# Tuning a minibinder against a dioxygenase subunit

The target is the alpha subunit of protocatechuate 3,4-dioxygenase from Streptosporangiaceae, or possibly one domain of it. Its binding site spans strands, helices and loops, mixing aromatic and aliphatic side chains with a few polar and charged ones.

Target sequence: MLTPSQTVGPFFGHALPYEGGPDLVPEGHPGAITVTGRVLDGAGEPVPDAMLELWTGETGTRGVLRREGEGACGFGRCATAPDGTYRFRTAPPAGPYLALLVFARGLLCAVSTRVYLQDGPDPLLDSLEPGRRATLIAQRDGEVYRFDVRLQGEGETVFLEF

Starting binder, a 91-residue helical protein: SQMRQLMRQARQLSRRKRRIFERFYKLLKESGDPAAENPNAVVSPKHIRKLLRYLAKDPRNYRQYRQVRKQFLATGGKLPLSTIFLLFATA

Computed backbone of the complex, before any changes:
Amino acid sequence: MLTPSQTVGPFFGHALPYEGGPDLVPEGHPGAITVTGRVLDGAGEPVPDAMLELWTGETGTRGVLRREGEGACGFGRCATAPDGTYRFRTAPPAGPYLALLVFARGLLCAVSTRVYLQDGPDPLLDSLEPGRRATLIAQRDGEVYRFDVRLQGEGETVFLEF
Amino acid sequence: SQMRQLMRQARQLSRRKRRIFERFYKLLKESGDPAAENPNAVVSPKHIRKLLRYLAKDPRNYRQYRQVRKQFLATGGKLPLSTIFLLFATA
């Protein structure tokens, strides 16, 4: 498959991803989950030069590095593949959701959302119409949680406002 | 190094944003913040608050101010320097 030779690659896909960024825990870590999905534009097409940052909450782990002997860290970074796919391996969060930040070339600003691992009582979810609420809830299949990010259009993901 | 690559990418920012980002990097380096050595390490919250105070002084920096503040709150005060760069690059 063609790997494009880009004059200046997008910041998101070439400069900031680091080895092991998608893997917040080692392979085989007990209780590990996978969070995966696609980043899609308003036409439902994949966004291949997006980058996602995942935060699992307070863990004591700083930024990016697992220290020797630590089994987990609280931060991951993953660039999308050409088909828009991203994937993280992480320990489950202590709370009900993971924080997700998305950078993409067509966005005026980075967008922030939450990946809820299951539906349930929650101040943000309870404030939303059912169709909007549903965009924040990952679809579980075993230890895989599927969460698409739709940047615009039908089924647009709820993004946080502060 | 990852830091060298980040600073090379920072040269692609507009002059105003680049000046701010490089000033912030210098603050981190002079303060001994670990993020000056590893751009993916979390920046000390006190230094992020200094950045926010600086950004708030000039209306031209409002988008950078909003994005950094939003993510600072969303992550419970945990922002890598490389994330701050991305917030500047996209705002």
């Amino acid at each position: 498959m063609l790997t494009p030779s880009q004059t200046v690659g997008p910041f998101f896909g070439h400069a900031l991803p680091y080895e092991g960024g998608p893997d917040l825990v080692p392979e085989g870590h007990p209780g590990a989950i996978t969070v995966t999905g696609r980043v899609l534009d308003g036409a439902g097409e994949p966004v291949p030069d997006a980058m996602l940052e995942l935060w699992t909450g307070e863990t004591g782990t700083r930024g990016v590095l697992r220290r020797e002997g630590e089994g987990a860290c609280g931060f991951g970074r993953c660039a999308t593949a050409p088909d828009g796919t991203y994937r993280f391996r992480t320990a489950p969060p202590a709370g009900p959701y993971l924080a997700l930040l998305v950078f993409a070339r067509g966005l005026l600003c980075a967008v922030s959302t939450r990946v809820y691992l299951q539906d349930g009582p929650d101040p943000l979810l309870d404030s939303l119409e059912p169709g909007r609420r549903a965009t924040l809830i990952a679809q579980r299949d075993g230890e895989v949680y599927r969460f698409d990010v739709r940047l615009q259009g039908e089924g647009e993901t709820v993004f946080l406002e502060f | 190094s990852q830091m060298r690559q980040l600073m090379r990418q920072a040269r692609q920012l507009s002059r105003r944003k680049r000046r701010i980002f490089e000033r912030f990097y210098k603050l981190l380096k002079e303060s001994g913040d670990p993020a000056a050595e590893n751009p993916n390490a979390v920046v000390s919250p006190k230094h992020i608050r200094k950045l926010l105070r600086y950004l708030a002084k000039d209306p031209r920096n409002y988008r950078q101010y909003r994005q950094v503040r939003k993510q600072f709150l969303a992550t419970g005060g945990k922002l890598p320097l490389s994330t701050i760069f991305l917030l500047f690059a996209t705002a």

All structures and binding effects here are computed, and would need experiments to confirm them. Substitutions are always in the binder, and each variant is made from and compared with the working design, the best so far.

## 1. What does T83K do in helix 5?

Prediction: Affinity decreases sharply. Binder Thr83 hydrogen-bonds to target Glu53 and Arg77, whereas the lysine variant has no reliable binding pose. A long, positive side chain probably fits poorly so near the arginine.

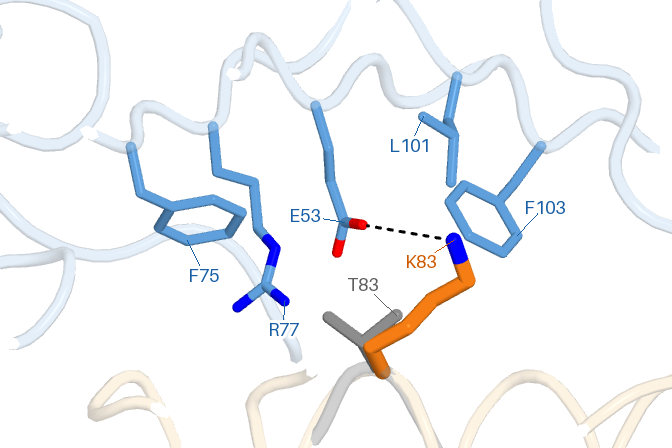
T83K, with the old side chain gray, the new one orange and target residues, including Glu53 and Arg77, blue. Throughout, dashed lines are the polar contacts of just the one model drawn; the text follows the consensus of the predictions, so the two can differ.

## 2. How does L87W fare one turn along?

Prediction: It is severely damaging. Binder Leu87 rests against target Phe103, and with tryptophan the complex cannot be modelled confidently. The indole may be too bulky for this hydrophobic spot.

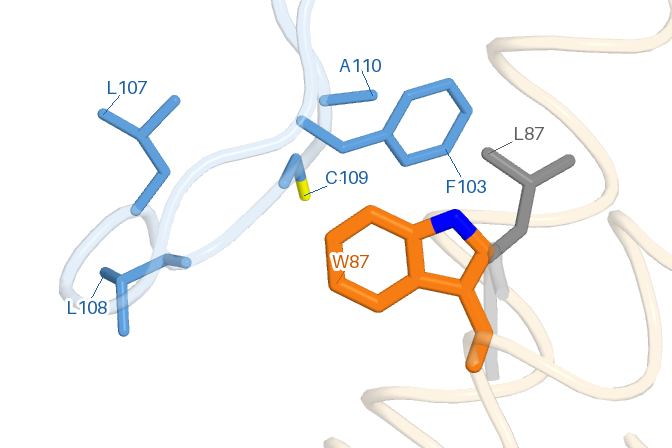
L87W near target Phe103, Leu108 and Cys109.

## 3. What about L87A with A91L?

Prediction: Affinity decreases. Beforehand, binder Leu87 meets target Phe103 and the binder's terminal Ala91 grazes target Leu108. Afterwards, the pose is uncertain. Alanine plausibly leaves a gap at position 87, though either substitution could be responsible.

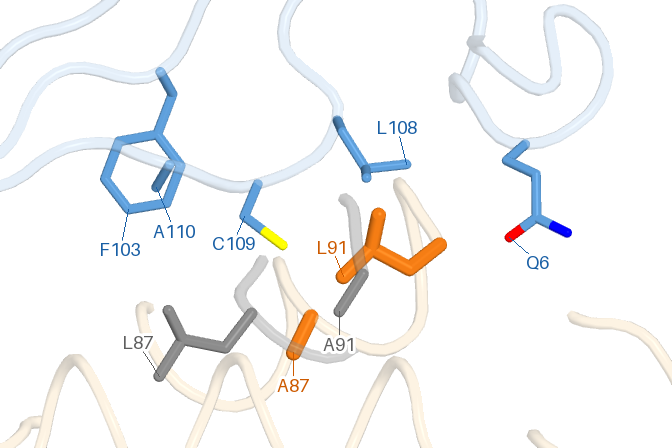
L87A and A91L beside target Phe103 and Leu108.

## 4. What follows from Q71K and F85L?

Prediction: The pair is damaging. Binder Gln71, in helix 4, contacts target Leu101 and hydrogen-bonds to target Ser112, while binder Phe85 skims target Leu16. The variant has no dependable pose. Lysine may suit that partly hydrophobic site poorly, but its effect is not isolated.

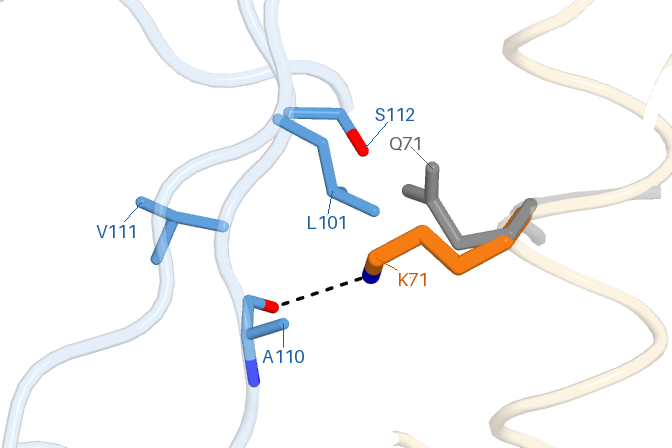
Q71K among target Leu101, Ala110, Val111 and Ser112.

## 5. What follows from Q71H and K78P?

Prediction: Affinity increases, and both substitutions enter the working design. Binder His71 keeps glutamine's interactions with target Leu101 and Ser112, adds packing against target Ala110, Val111 and Ser112, and hydrogen-bonds to the Ala110 backbone. In the binder's loop, Pro78 meets target Trp55 as lysine did. The compact, polar histidine ring is the likelier contributor, although proline could help by stiffening the loop.

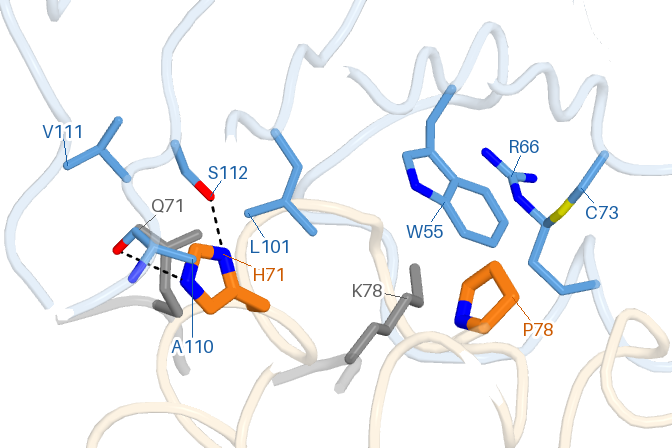
Q71H and K78P with target Trp55, Leu101, Ala110 and Ser112.

## 6. How do N40D, A74G and L86I combine?

Prediction: Affinity decreases greatly, and the pose shifts. Binder Asp40 forms a salt bridge with target Arg77 in place of a hydrogen bond, and trades target Tyr18 for Leu65. Binder Gly74 largely loses alanine's contact with target Phe162, and binder Ile86 exchanges target Met51 for Phe12. Glycine and isoleucine are less helix-friendly than the residues they replace, which may outweigh the salt bridge.

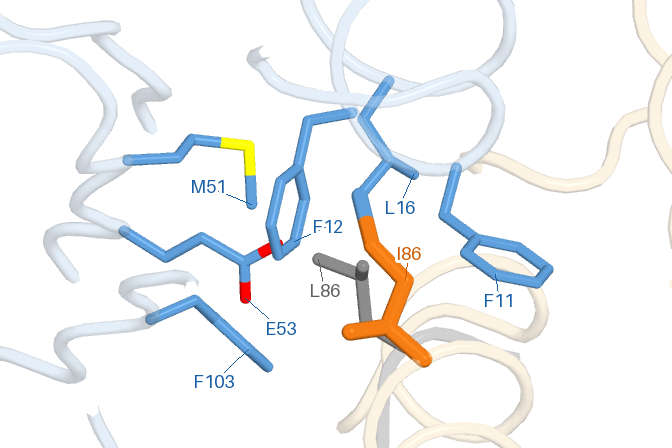
L86I among target Phe12, Leu16, Met51 and Phe103.

## 7. What do Q5H and Y25F do in helices 1 and 2?

Prediction: They are advantageous, and both are kept. Binder Gln5 only brushes target Ala15, and neither new side chain holds a steady target contact in this variant. The contacts do not explain the gain.

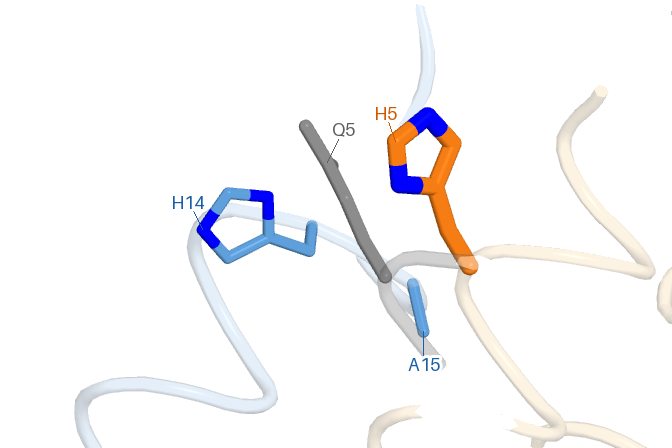
Q5H near target His14 and Ala15.

## 8. How does P80V fare just before helix 5?

Prediction: Affinity increases, so valine is carried forward. In the working design, binder Pro80 lies against target Phe75, while Val80 reaches both Phe75 and target Trp55. Its branched hydrocarbon side chain seems to fit this aromatic patch more fully.

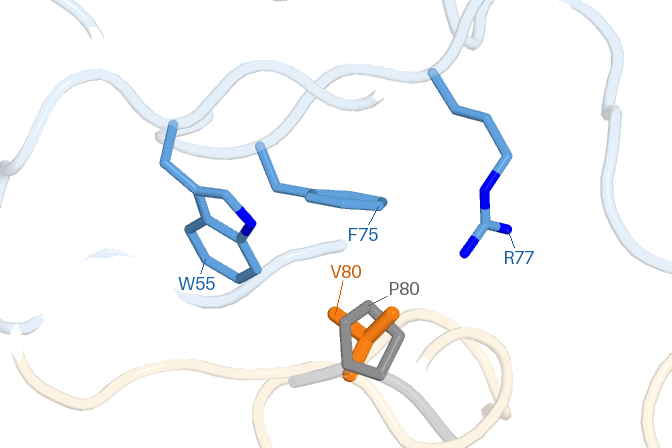
P80V beside target Trp55, Phe75 and Arg77.

## 9. What happens with Q9Y and R69L?

Prediction: Affinity is about unchanged, and neither is kept. Binder Tyr9 gains contact with target Ala15, and binder Gln2 with target Tyr18. Binder Leu69 loses arginine's faint touch on target Phe162. The added contacts bring no evident net benefit.

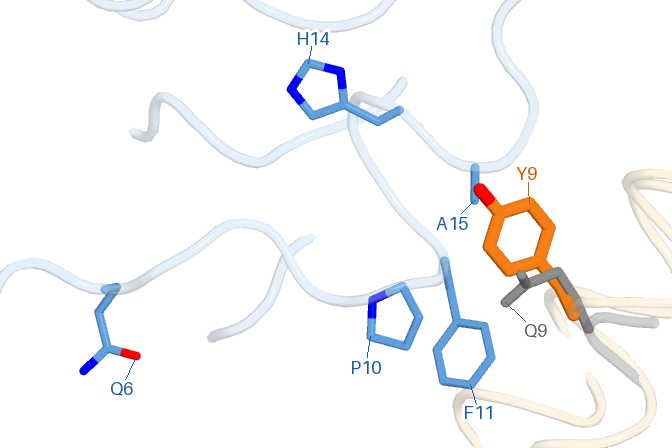
Q9Y near target Phe11, His14 and Ala15.

## 10. What does the loop substitution L79Y do?

Prediction: It is damaging. Binder Leu79 grazes target Trp55, but tyrosine finds no steady partner. Elsewhere, binder His71 gives up packing with target Leu101 and Ala110 for Trp55, which binder Val42 loses. The larger ring may disturb these interactions more than new contacts between helix 1 and target Ala15 can offset.

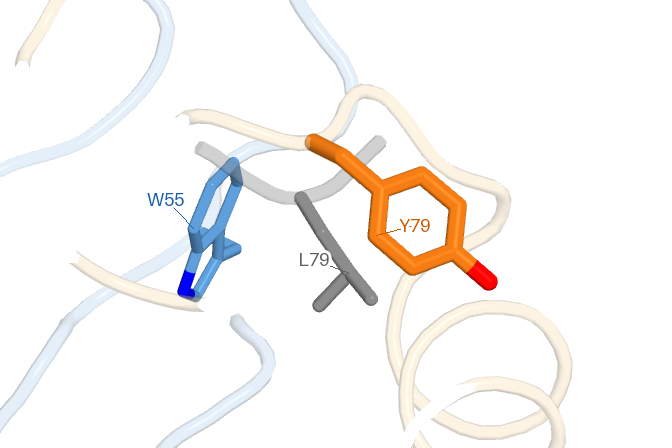
L79Y beside target Trp55.

## 11. How do Q12R, K70S and L87M combine?

Prediction: They are tolerated without a gain, so the working design stands. Binder Ser70 loses lysine's hydrogen bond to the target Ala110 backbone and most contact with target Phe162. Binder Met87 only skims target Leu101 and Phe103, and binder position 12 stays peripheral. A new hydrogen bond from binder Arg69 to the Phe162 backbone may compensate.

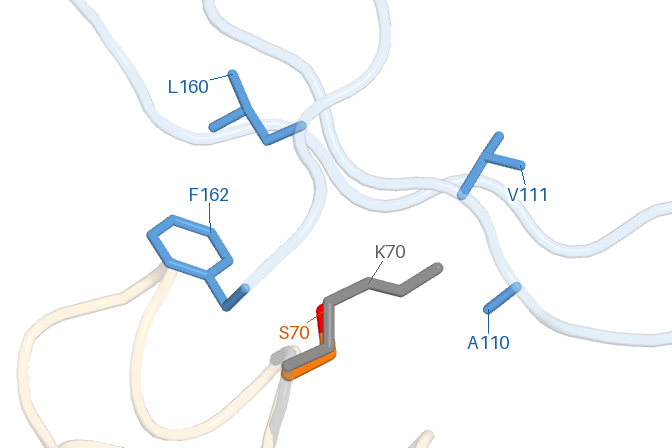
K70S near target Ala110, Leu160 and Phe162.

## 12. What about Q2Y, Q12N and L87R?

Prediction: Affinity decreases steeply, and no trustworthy pose emerges. Binder Gln2 and Gln12 hardly reach target Tyr18 and Gln6, whereas binder Leu87 sits against target Phe103. Placing a charge at that hydrophobic contact is the likeliest cause, though not an isolated one.

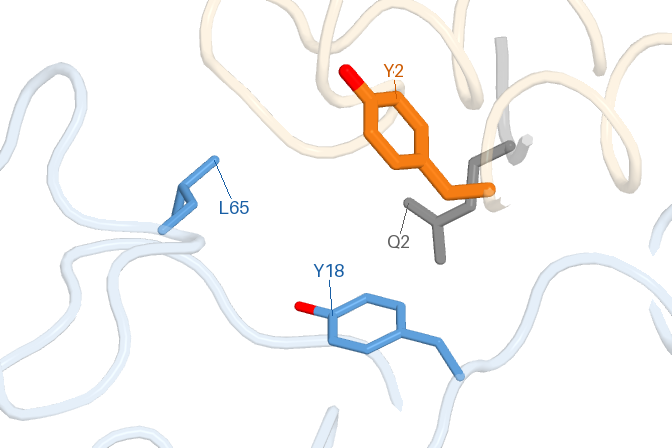
Q2Y near target Tyr18 and Leu65.

## 13. What happens with P78A and L86K?

Prediction: Affinity stays about level, and the pair is not adopted. Binder Ala78 maintains contact with target Trp55. The pose shifts, with binder Lys86 keeping target Phe103 but trading target Phe12, Leu16 and Met51 for Phe11, His14 and Ala15. Binder Lys70 loses target Phe162. Flexibility may let Lys86 pack its hydrocarbon stem while keeping its charge exposed.

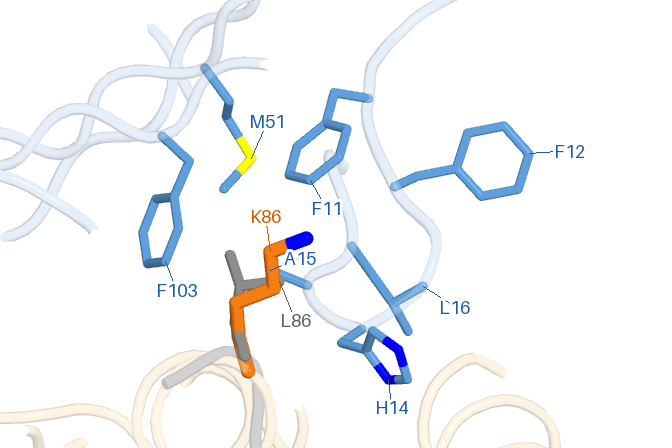
L86K among target Phe11, His14, Ala15 and Phe103.

## 14. What do Q2E and L73E do?

Prediction: The pair is tolerated, with no gain to carry forward. As before, binder position 2 brushes target Tyr18 and binder position 73 meets target Phe162. Both may be exposed enough to accept a charge. Binder Arg69 adds a hydrogen bond to the Phe162 backbone, and binder Leu86 reaches target Phe11.

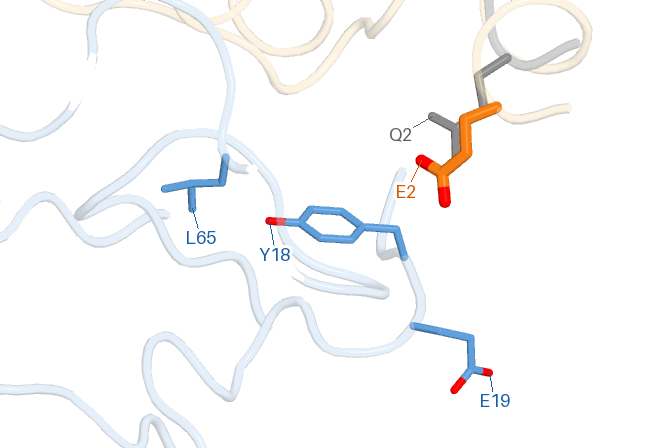
Q2E near target Tyr18, Glu19 and Leu65.

## 15. How do Q9L, D33E and P78A combine?

Prediction: They are advantageous, and all three join the working design. Binder Leu9 settles against target Ala15, where glutamine had no steady contact. Binder Glu33 stays off the interface, and binder Ala78 retains target Trp55. The new hydrophobic contact may help, but tyrosine also reached Ala15 in variant 9 without a net gain, so the credit is uncertain.

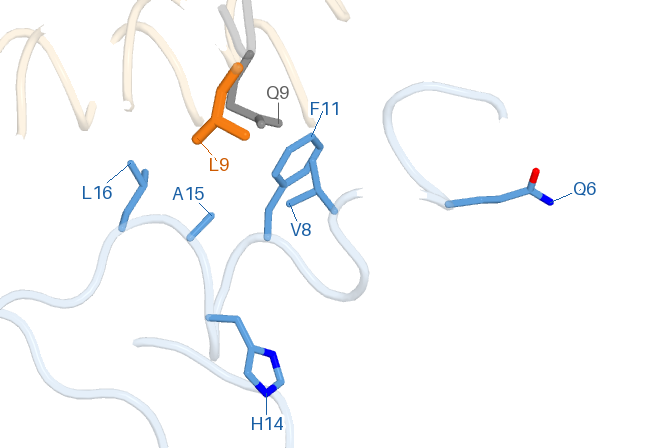
Q9L near target Phe11, Ala15 and Leu16.

## 16. What does A89Q do in helix 5?

Prediction: Affinity is essentially unchanged, and alanine stays. Binder Ala89 has no steady target partner, and glutamine only just reaches target Thr7, suggesting a position on the rim.

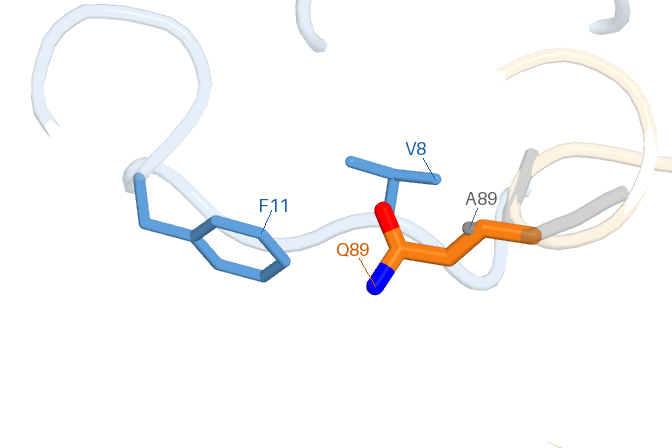
A89Q near target Val8 and Phe11.

## 17. What follows from Q12L and L73F?

Prediction: They are tolerated, leaving the working design as it is. Binder Leu12 loses glutamine's contact with target Pro4, while binder Phe73 meets target Phe162 as leucine did. With glutamate also accepted, position 73 appears permissive.

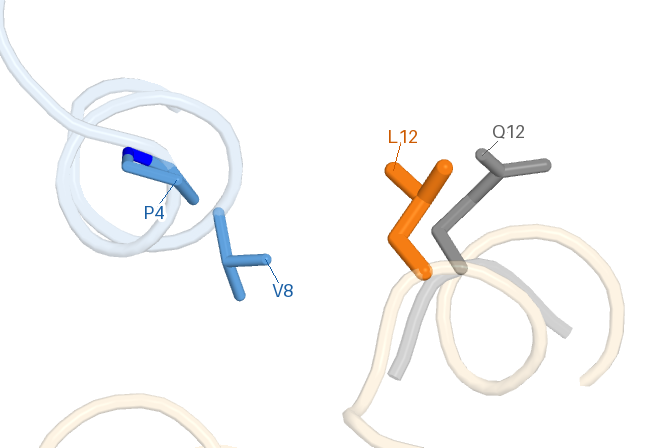
Q12L near target Pro4 and Val8.

## 18. What happens with P45V and G77Y?

Prediction: The pair is severely damaging. Binder Pro45, in helix 3, and Gly77, in a loop, both lightly touch target Arg62, and the variant cannot be placed with confidence. Tyrosine may crowd the interface or disrupt a turn that needs glycine, though losing proline could also matter.

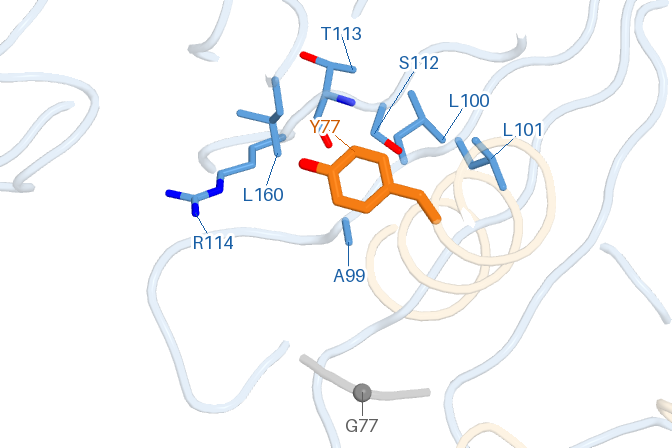
G77Y laid onto the earlier design's pose, near target Ala99, Leu101 and Ser112.

## What this target wants from a binder

The best design is variant 15, which carries Q5H, Q9L, Y25F, D33E, Q71H, K78A and P80V. It is predicted to be a large improvement on the start.

Final sequence: SQMRHLMRLARQLSRRKRRIFERFFKLLKESGEPAAENPNAVVSPKHIRKLLRYLAKDPRNYRQYRQVRKHFLATGGALVLSTIFLLFATA

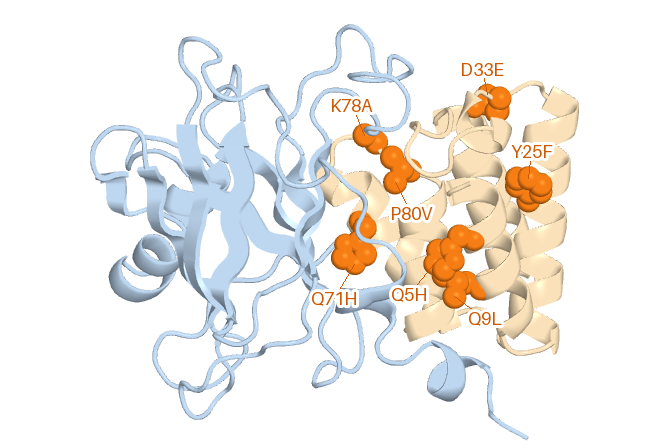
The final complex, with the target pale blue, the binder pale orange and side chains that differ from the start as orange spheres.

In helix 5, the predictions favor a small hydrogen-bonding residue, binder Thr83, facing target Glu53 and Arg77. Next to it, binder Leu86, Leu87 and Thr90 cover the hydrophobic patch around target Phe12 and Phe103. Position 87 appears to need a medium-sized nonpolar side chain, while position 86 can accept lysine with a shifted pose.

Elsewhere, they favor binder His71 packing and hydrogen-bonding along target Ala110 to Ser112, and binder Val80 against target Trp55 and Phe75. Binder Lys70, Leu73 and Ala74 meet target Phe162, and binder Leu9 meets target Ala15. Among the gains, only that of P80V is isolated.

The predictions argue against lysine at binder position 83, tryptophan at 87 and tyrosine at 79. Less directly, combined substitutions caution against alanine or arginine at 87, lysine at 71, glycine at 74 and a bulky residue at 77.